Fitting an antibody to a DUF3224 protein

A tryptophan sits in one of the strands that make up this binding site, a surface of mixed hydrophobic, polar and charged residues. It belongs to our target, a DUF3224 domain-containing protein from Paraglaciecola, and the binder is an antibody Fv. All structures and binding outcomes here are computed, not measured.

Target: MQNLTGQFQIKDWQETTQSEYEEGKRSLAKVKLEYSGDIVGTSDLQYLLSYQADGSAEFVGFETIQASVNDISGYLILRHLGQFVNGVASSQFEIIQSSIDDNLIGLKGDFTSGENGVAGYTIHLN

Starting design: VH: EVQLAESGGGLVQPGGSLRLSCAASGFNIRAYHMHWVRQVTGNGLEWVSTINAYWSKSYSDSVKGRFTVSRENAKNALFLQINGLRAGDTAVYYCARANPPRQSGLDLWGRGTLVTVSS VL: DIQMTQSPSSLSASLGDRVTITCRASQTINNELNWYQQKPGKAPKLLIYGASKLEIGVPSRFSGSGSGTDFTLTISSLQPEDFATYYCQQGKEFPVLTFGQGTRLEIK

Computed backbone of the complex, before any changes:
């Protein structure tokens, strides 16, 4: 079976400051996404972002995707570790729970943002 | 020199449309939150719309459904399509930027472009 | 929606005076409060961000204080170029931004 690939679209982004530091800021973002490709569905995620003075950020978060994969519907839970640098967001993530297929649990993937709020994702099989 | 320059304002009849543009120079908008803020003559400032650095779009309730914000990072430009214009939309329209760490602090503004909706 | 109320709406002051302008939020905004100066025919200019942090290039006679719901902009010794309208602005629930109604500072 090939890697799972596709795109997602950012549909909503709400962000609140959690704390402020001399050279940075911590924010919580509540984000909604729409998935297409090998994963079809919608997701809700929360990122905790650590901004640096130059405007870059590192973030961690959890995402719940209500998805269909190979015509099987359910949810996936992803743990993200990522960064925002020079206008590009990217993440290395892991599937930590699945109601769709137990073989998805533990798989790693990544995304990189593109233009117009669209990001490409890949989930690596084995 | 770091600056923003708005254009596209003018006189329009009720129900009409305009496309506002904002050109950035001296910096790249792709790392910034970009905003439209308007000011009715003799009155205060009103937030209109945001397209953030993550491409998420937001609108004030007064313009939702009528206005569309966009950015073209390759052109270093911000746009606002304003449709269904009403007398209450008459204002000077500013574009402004915010650094993600300052997300709400608007540290650079253009000089504004006037939109007048005839009665 | 978070409402911002500035006080006073206008004031007259003399050169060298210490001037204080206040801003109240209808609910806590922590320190997500910014101050702007606007002169006639010009765009607003950011003075203070994060309630108390001075923007680059802004004279040290400007200062901001407060947190939660009550905030203050102070000009320690008024100069001729300080006669303008001042706005506070909150952004706690980004991307929604709300401005105060403004405070017009005039020369006596």
């Amino acid at each position: 079976m090939q890697n799972l690939t596709g795109q997602f679209q950012i549909k909503d982004w709400q962000e609140t400051t959690q704390s402020e530091y001399e050279e940075g800021k911590r924010s919580l973002a509540k984000v909604k996404l729409e998935y297409s490709g090998d994963i079809v569905g919608t997701s809700d995620l929360q990122y905790l972002l650590s901004y640096q003075a130059d405007g870059s950020a590192e973030f961690v978060g959890f995402e719940t995707i209500q998805a269909s994969v190979n015509d099987i519907s359910g949810y996936l839970i992803l743990r993200h570790l990522g960064q925002f640098v020079n206008g590009v967001a990217s993440s290395q993530f892991e599937i930590i729970q699945s109601s769709i297929d137990d073989n998805l649990i533990g798989l790693k993937g990544d995304f990189t943002s593109g233009e117009n709020g669209v990001a490409g994702y890949t989930i690596h099989l084995n | 020199e770091v600056q923003l320059a708005e254009s596209g304002g003018g006189l329009v009849q009720p129900g009409g449309s305009l496309r506002l543009s904002c050109a950035a120079s001296g910096f790249n908008i792709r790392a910034y939150h970009m905003h439209w803020v308007r000011q009715v003559t003799g009155n205060g400032l009103e937030w209109v719309s945001t397209i953030n650095a993550y491409w998420s779009k937001s609108y004030s309730d007064s313009v939702k459904g009528r206005f569309t914000v966009s950015r073209e990072n390759a052109k270093n430009a911000l746009f606002l399509q304003i449709n269904g214009l009403r007398a209450g939309d008459t204002a000077v329209y500013y574009c402004a930027r915010a650094n993600p760490p300052r997300q709400s602090g608007l540290d650079l503004w253009g000089r504004g472009t006037l939109v007048t909706v005839s009665s | 929606d978070i409402q911002m109320t500035q006080s006073p709406s206008s004031l007259s002051a003399s050169l060298g005076d210490r001037v204080t302008i206040t801003c109240r939020a209808s609910q806590t905004i922590n320190n997500e409060l910014n101050w702007y100066q606007q002169k006639p025919g010009k765009a607003p200019k950011l003075l203070i961000y994060g309630a108390s942090k001075l923007e680059i290039g802004v004279p040290s006679r400007f200062s901001g204080s407060g947190s939660g719901t009550d905030f203050t902009l102070t000009i320690s010794s008024l100069q001729p170029e300080d006669f303008a309208t001042y706005y506070c602005q909150q952004g706690k629930e980004f991307p929604v931004l709300t401005f105060g109604q403004g405070t017009r500072l005039e020369i006596k």

Numbering runs sequentially along each chain and follows no antibody scheme. Each step alters the best design so far, called the parent, and is compared with it.

1. What does heavy-chain A53→Y + P101→E do to affinity for the target? It sharply reduces predicted affinity, so the parent stays. In the parent, heavy-chain A53 in CDR-H2 rests on target F84, while heavy-chain P101 in CDR-H3 lies against target Y51 and G55 and hydrogen-bonds through its backbone to target K25. The variant cannot be placed reliably, so its contacts are unknown, and neither change can be blamed alone.

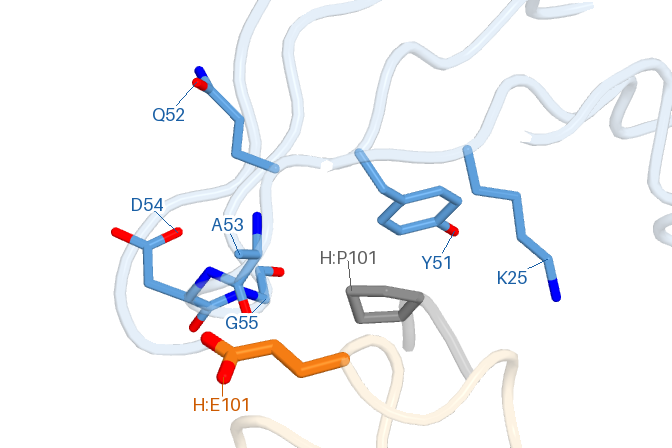
Heavy-chain P101→E is overlaid on the parent's pose, with the old side chain gray, the new one orange, and target residues including K25, Y51 and G55 blue. In every panel, a dashed line is a polar contact in that particular model; the text follows the consensus of the predictions, so the two can differ.

2. True or false: heavy-chain A31→G would outperform the parent in binding? False, the two are predicted to roughly tie, and alanine stays. This CDR-H1 residue only grazes target F84, N86 and G87. Glycine still brushes F84 and G87, which suggests the methyl group contributes little in this parent.

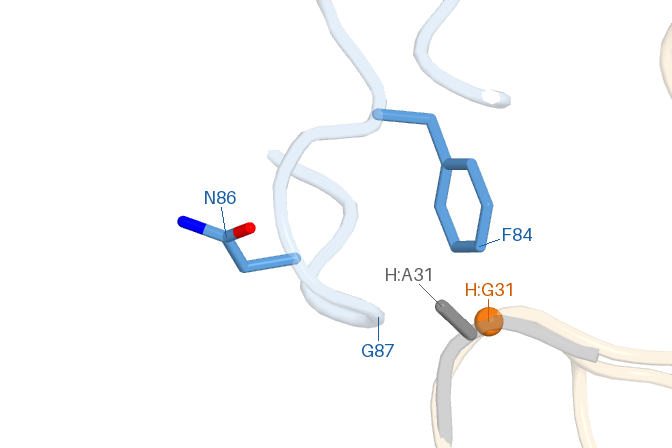
Heavy-chain A31→G is shown with target F84, N86 and G87.

3. Is heavy-chain Y54→L likely to harm binding? No, it is predicted to help, and it is carried forward. The CDR-H2 tyrosine contacts target W13 and F84 and hydrogen-bonds to target Y51. Leucine gives up that bond but adds target I10 and A89, so its branched, nonpolar shape probably suits this hydrophobic patch better. Elsewhere, heavy-chain A31 settles against target N86, and light-chain F94 against target W13.

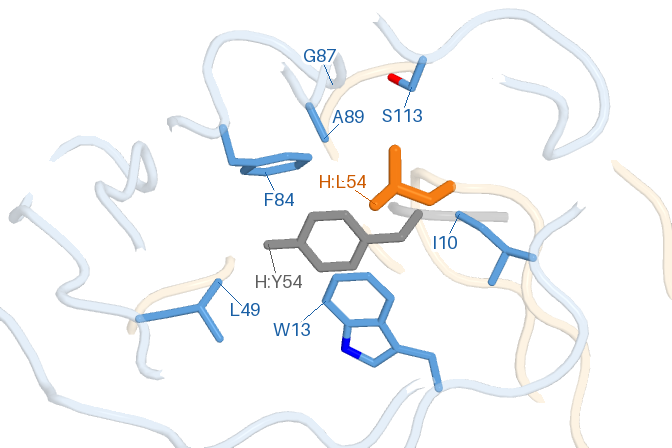
Heavy-chain Y54→L is shown with target I10, W13, F84 and A89.

4. What does light-chain N30→L do to affinity? It raises predicted affinity and joins the parent. The CDR-L1 asparagine skims target T17 and Q18, whereas leucine sits firmly against T17, plausibly using the threonine's methyl group. The gain comes even though heavy-chain P101 loses its backbone hydrogen bond to target K25.

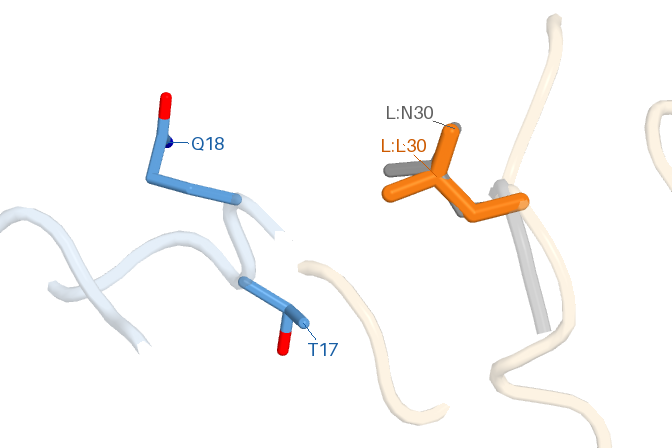
Light-chain N30→L appears beside target T17 and Q18.

5. True or false: heavy-chain L54→V + P101→H would outperform the parent? False, it is predicted to bind far worse and is dropped. The shorter valine keeps target I10, W13 and F84 but misses A89. Histidine trades proline's contacts with target A53 and G55 for a hydrogen bond to the A53 backbone and contact with target D54. Light-chain E32 meets target E20 but loses its hydrogen bond to target T17. Either change, or both, could be responsible.

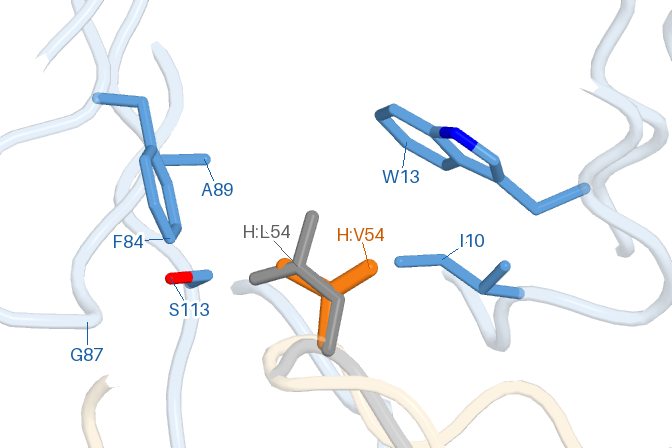
Heavy-chain L54→V is shown with target I10, W13, F84 and A89.

6. Is light-chain K53→I + E93→S likely to harm binding? No, the prediction is about neutral, and the parent stays. Isoleucine in CDR-L2 loses lysine's hydrogen bond to the backbone of target E22. In CDR-L3, glutamate leans on target T16, while serine only brushes target E15 and T16. Neither original contact seems essential.

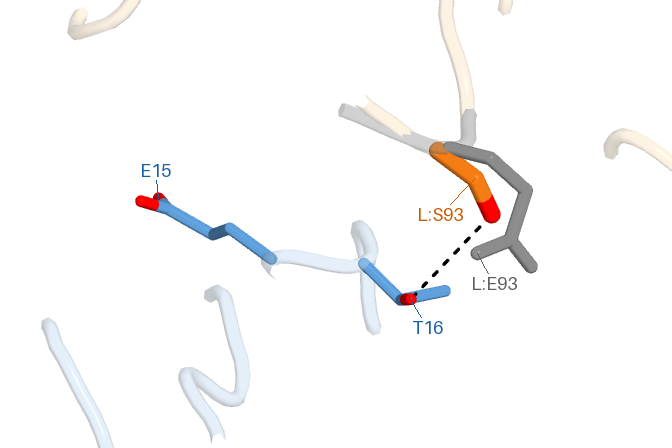
Light-chain E93→S appears beside target E15 and T16.

7. What does light-chain K53→N do to affinity? It leaves predicted affinity about the same and is not kept. Asparagine also loses the bond to target E22 and finds no lasting replacement, further evidence that this bond is dispensable.

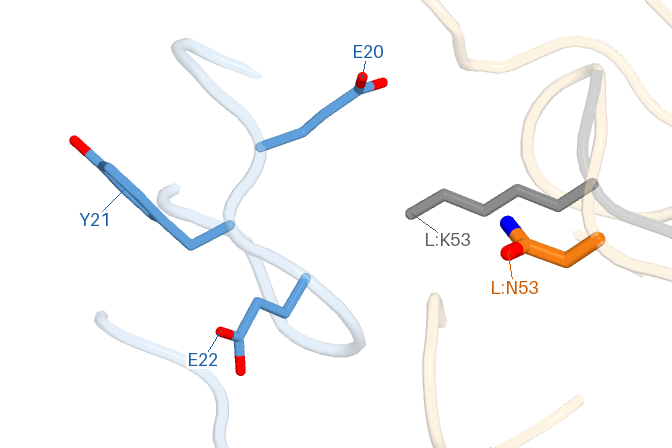
Light-chain K53→N is shown with target E20, Y21 and E22.

8. True or false: heavy-chain N52→T would outperform the parent? True, it is predicted to bind better and becomes the new parent. The CDR-H2 asparagine grazes target W13, and threonine has no stable contact with the target. Heavy-chain S56 also loses its hydrogen bond to the W13 backbone, and heavy-chain P101 its contact with target A53. The contacts do not explain this gain.

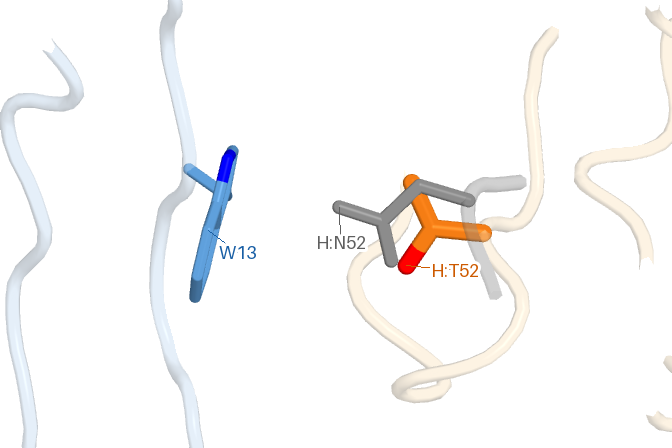
Heavy-chain N52→T is shown with target W13.

9. Is heavy-chain L54→Y likely to harm binding? Yes, the predicted loss is large, so leucine stays. Tyrosine recovers its hydrogen bond to target Y51, and heavy-chain S56 gains contact with target W13, but position 54 no longer engages target I10 and A89. As in step 3, covering the hydrophobic patch appears to be worth more than the polar bond.

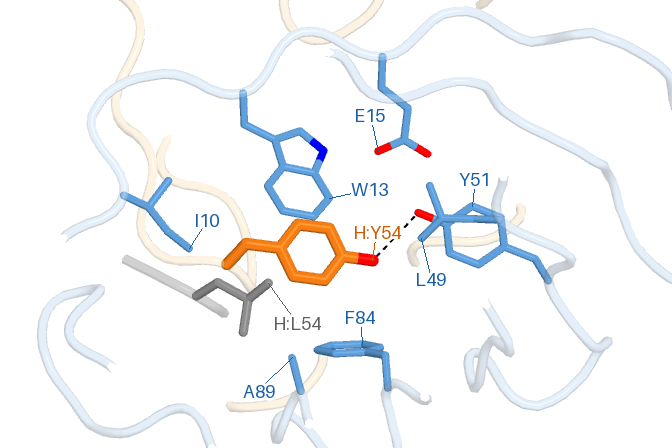
Heavy-chain L54→Y appears among target I10, W13, Y51, F84 and A89.

10. What does light-chain E93→H do to affinity? It makes little predicted difference, and glutamate stays. Both residues lie against target T16 and hydrogen-bond to it, so a negative charge seems unnecessary here. Light-chain F94 loses its packing against target E15 without evident cost.

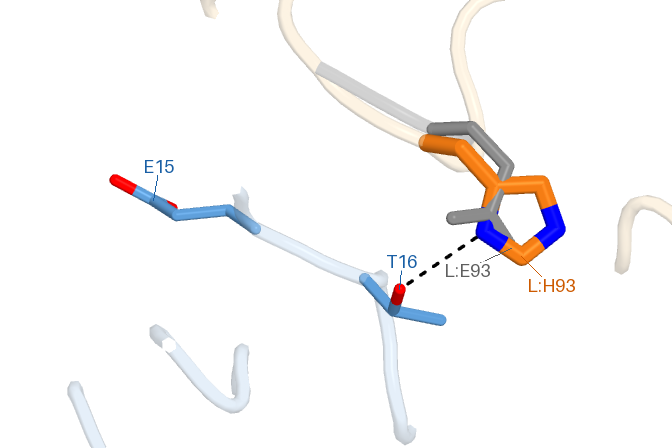
Light-chain E93→H is shown with target E15 and T16.

11. True or false: heavy-chain P100→L + light-chain F94→H would outperform the parent? False, it is predicted to underperform and is set aside. The CDR-H3 proline skims target A53, D54 and G55, and leucine skims only D54 and G55. In CDR-L3, histidine keeps phenylalanine's packing and backbone-to-backbone hydrogen bond with target E15. Light-chain E93 loses its hydrogen bond to target T16, but step 6 suggests that position is tolerant, so the cause remains unclear.

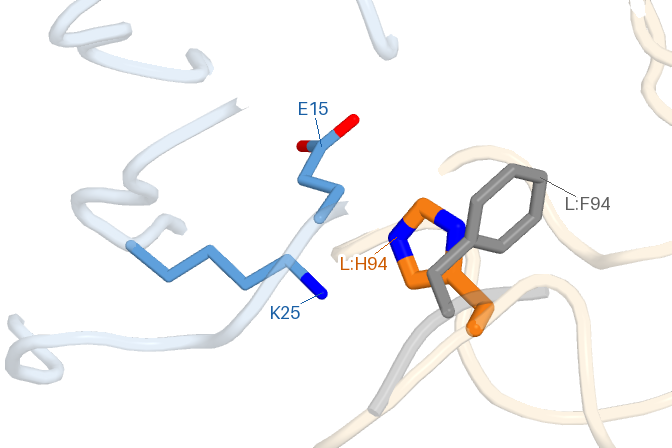
Light-chain F94→H appears beside target E15 and K25.

12. Is heavy-chain S56→I likely to harm binding? Yes, modelled binding is worse, and serine stays. This CDR-H2 serine lightly touches target I10 and W13, while isoleucine presses against both. More contact does not pay here, perhaps because a bulky side chain disturbs how the loop sits.

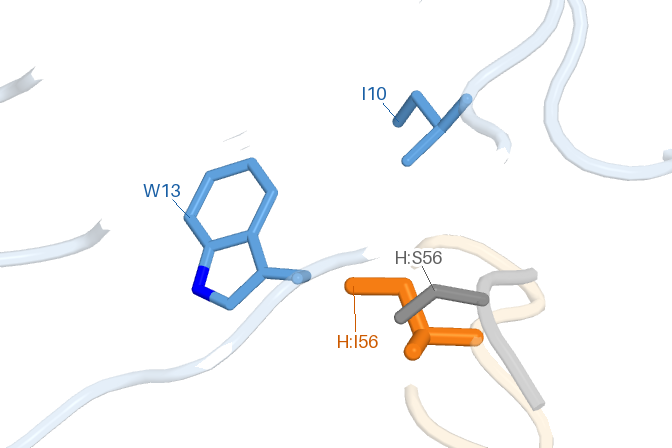
Heavy-chain S56→I is shown with target I10 and W13.

13. What does heavy-chain S56→G do to affinity? It greatly reduces predicted affinity and is dropped. Glycine retains serine's faint contact with target I10 but loses W13. That seems too little to explain the result, though glycine's flexibility may loosen the loop.

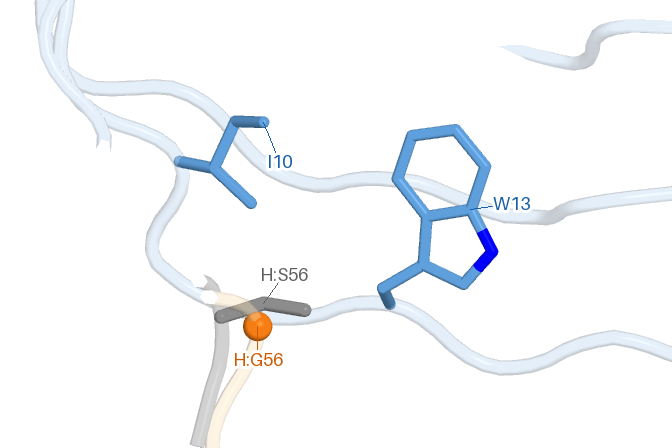
Heavy-chain S56→G appears beside target I10 and W13.

14. True or false: heavy-chain L54→A would outperform the parent? False, predicted binding is far worse, and leucine stays. Where leucine nestles against target I10, W13, F84 and A89, alanine merely brushes target I10, W13 and G117. It is probably too small to cover the patch, and a restored hydrogen bond from heavy-chain S56 to the target W13 backbone does not compensate.

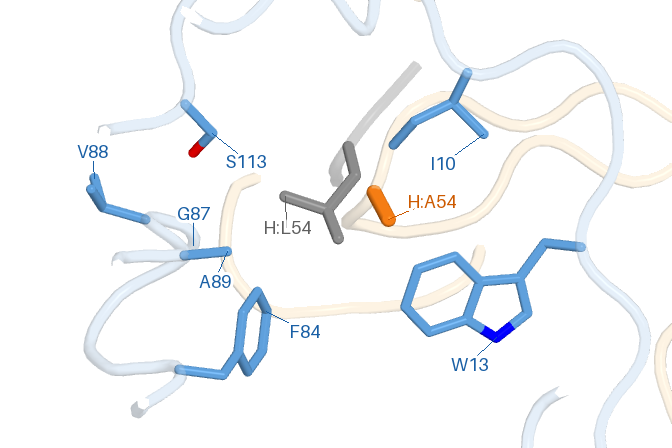
Heavy-chain L54→A is shown with target I10, W13, F84 and A89.

15. Is heavy-chain K57→T + R102→P likely to harm binding? No, it is predicted to help, and both changes are kept. In CDR-H2, lysine has no lasting target contact, and threonine just reaches target K11 and D12. In CDR-H3, proline gives up arginine's backbone hydrogen bond to target K25 but fits against target E23, G24, Q52 and A53. Heavy-chain S56 now rests on target I10 and D12, and heavy-chain P101 on target Y51. Proline may stiffen the loop in a complementary shape, but neither change is tested alone.

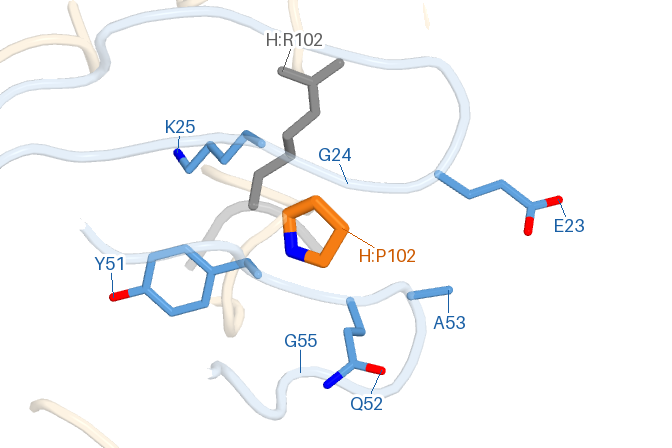
Heavy-chain R102→P appears among target E23, G24, K25, Q52 and A53.

16. What does heavy-chain S56→N + T57→D do to affinity? It reduces predicted affinity, so the parent stays. Asparagine adds target W13 to serine's contacts with I10 and D12, while aspartate loses threonine's light touch on target K11 and D12. Extra bulk at heavy-chain position 56 or repulsion between the new aspartate and target D12 could be responsible, but this step cannot separate them.

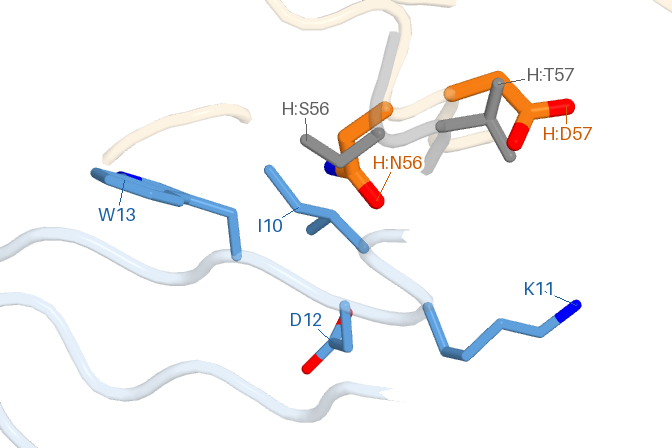
Heavy-chain S56→N + T57→D is shown with target I10, K11, D12 and W13.

The best design comes from step 15 and is predicted to bind far better than the start. It carries heavy-chain N52→T + Y54→L + K57→T + R102→P and light-chain N30→L.

Final design: VH: EVQLAESGGGLVQPGGSLRLSCAASGFNIRAYHMHWVRQVTGNGLEWVSTITALWSTSYSDSVKGRFTVSRENAKNALFLQINGLRAGDTAVYYCARANPPPQSGLDLWGRGTLVTVSS VL: DIQMTQSPSSLSASLGDRVTITCRASQTILNELNWYQQKPGKAPKLLIYGASKLEIGVPSRFSGSGSGTDFTLTISSLQPEDFATYYCQQGKEFPVLTFGQGTRLEIK

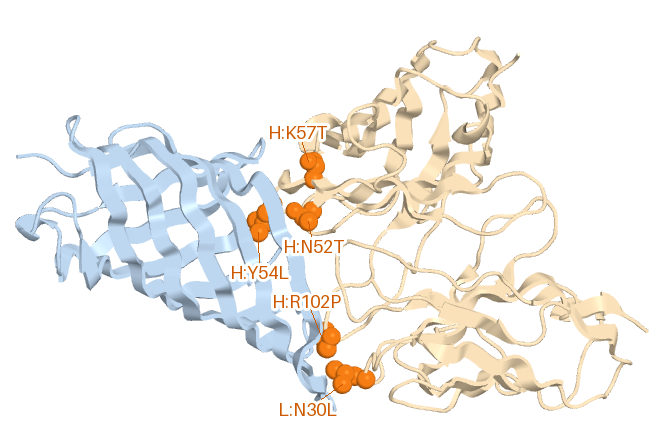
The whole final complex shows the target in pale blue and the binder in pale orange, with side chains that differ from the start as orange spheres.

What does this target want from a binder? The predictions most clearly favor a medium-sized nonpolar side chain, leucine, at heavy-chain position 54, covering target I10, W13, F84 and A89. Nearby in the heavy chain, they favor a small polar serine at 56 and, for unclear reasons, threonine at 52. Heavy-chain T57 and P102 are favored as a pair, with the CDR-H3 prolines at 101 and 102 lying against target E23 to K25 and Y51 to A53. Light-chain position 30 does better with nonpolar leucine against target T17.

Other modelled contacts help carry the interface, though none is tested alone. Heavy-chain W55 covers target E115 to G117, heavy-chain R30 forms a salt bridge with target E115, and light-chain E32 forms one with target K25. The backbones of light-chain K92 and F94 pair with those of target T17 and E15.

The predictions argue against tyrosine or alanine at heavy-chain 54, and isoleucine or glycine at heavy-chain 56. Replacing heavy-chain P100 or P101 or light-chain F94 calls for caution, as do heavy-chain V54, N56 and D57, although that evidence comes only from paired changes. Light-chain positions 53 and 93 tolerate the replacements tried but offer no predicted gain.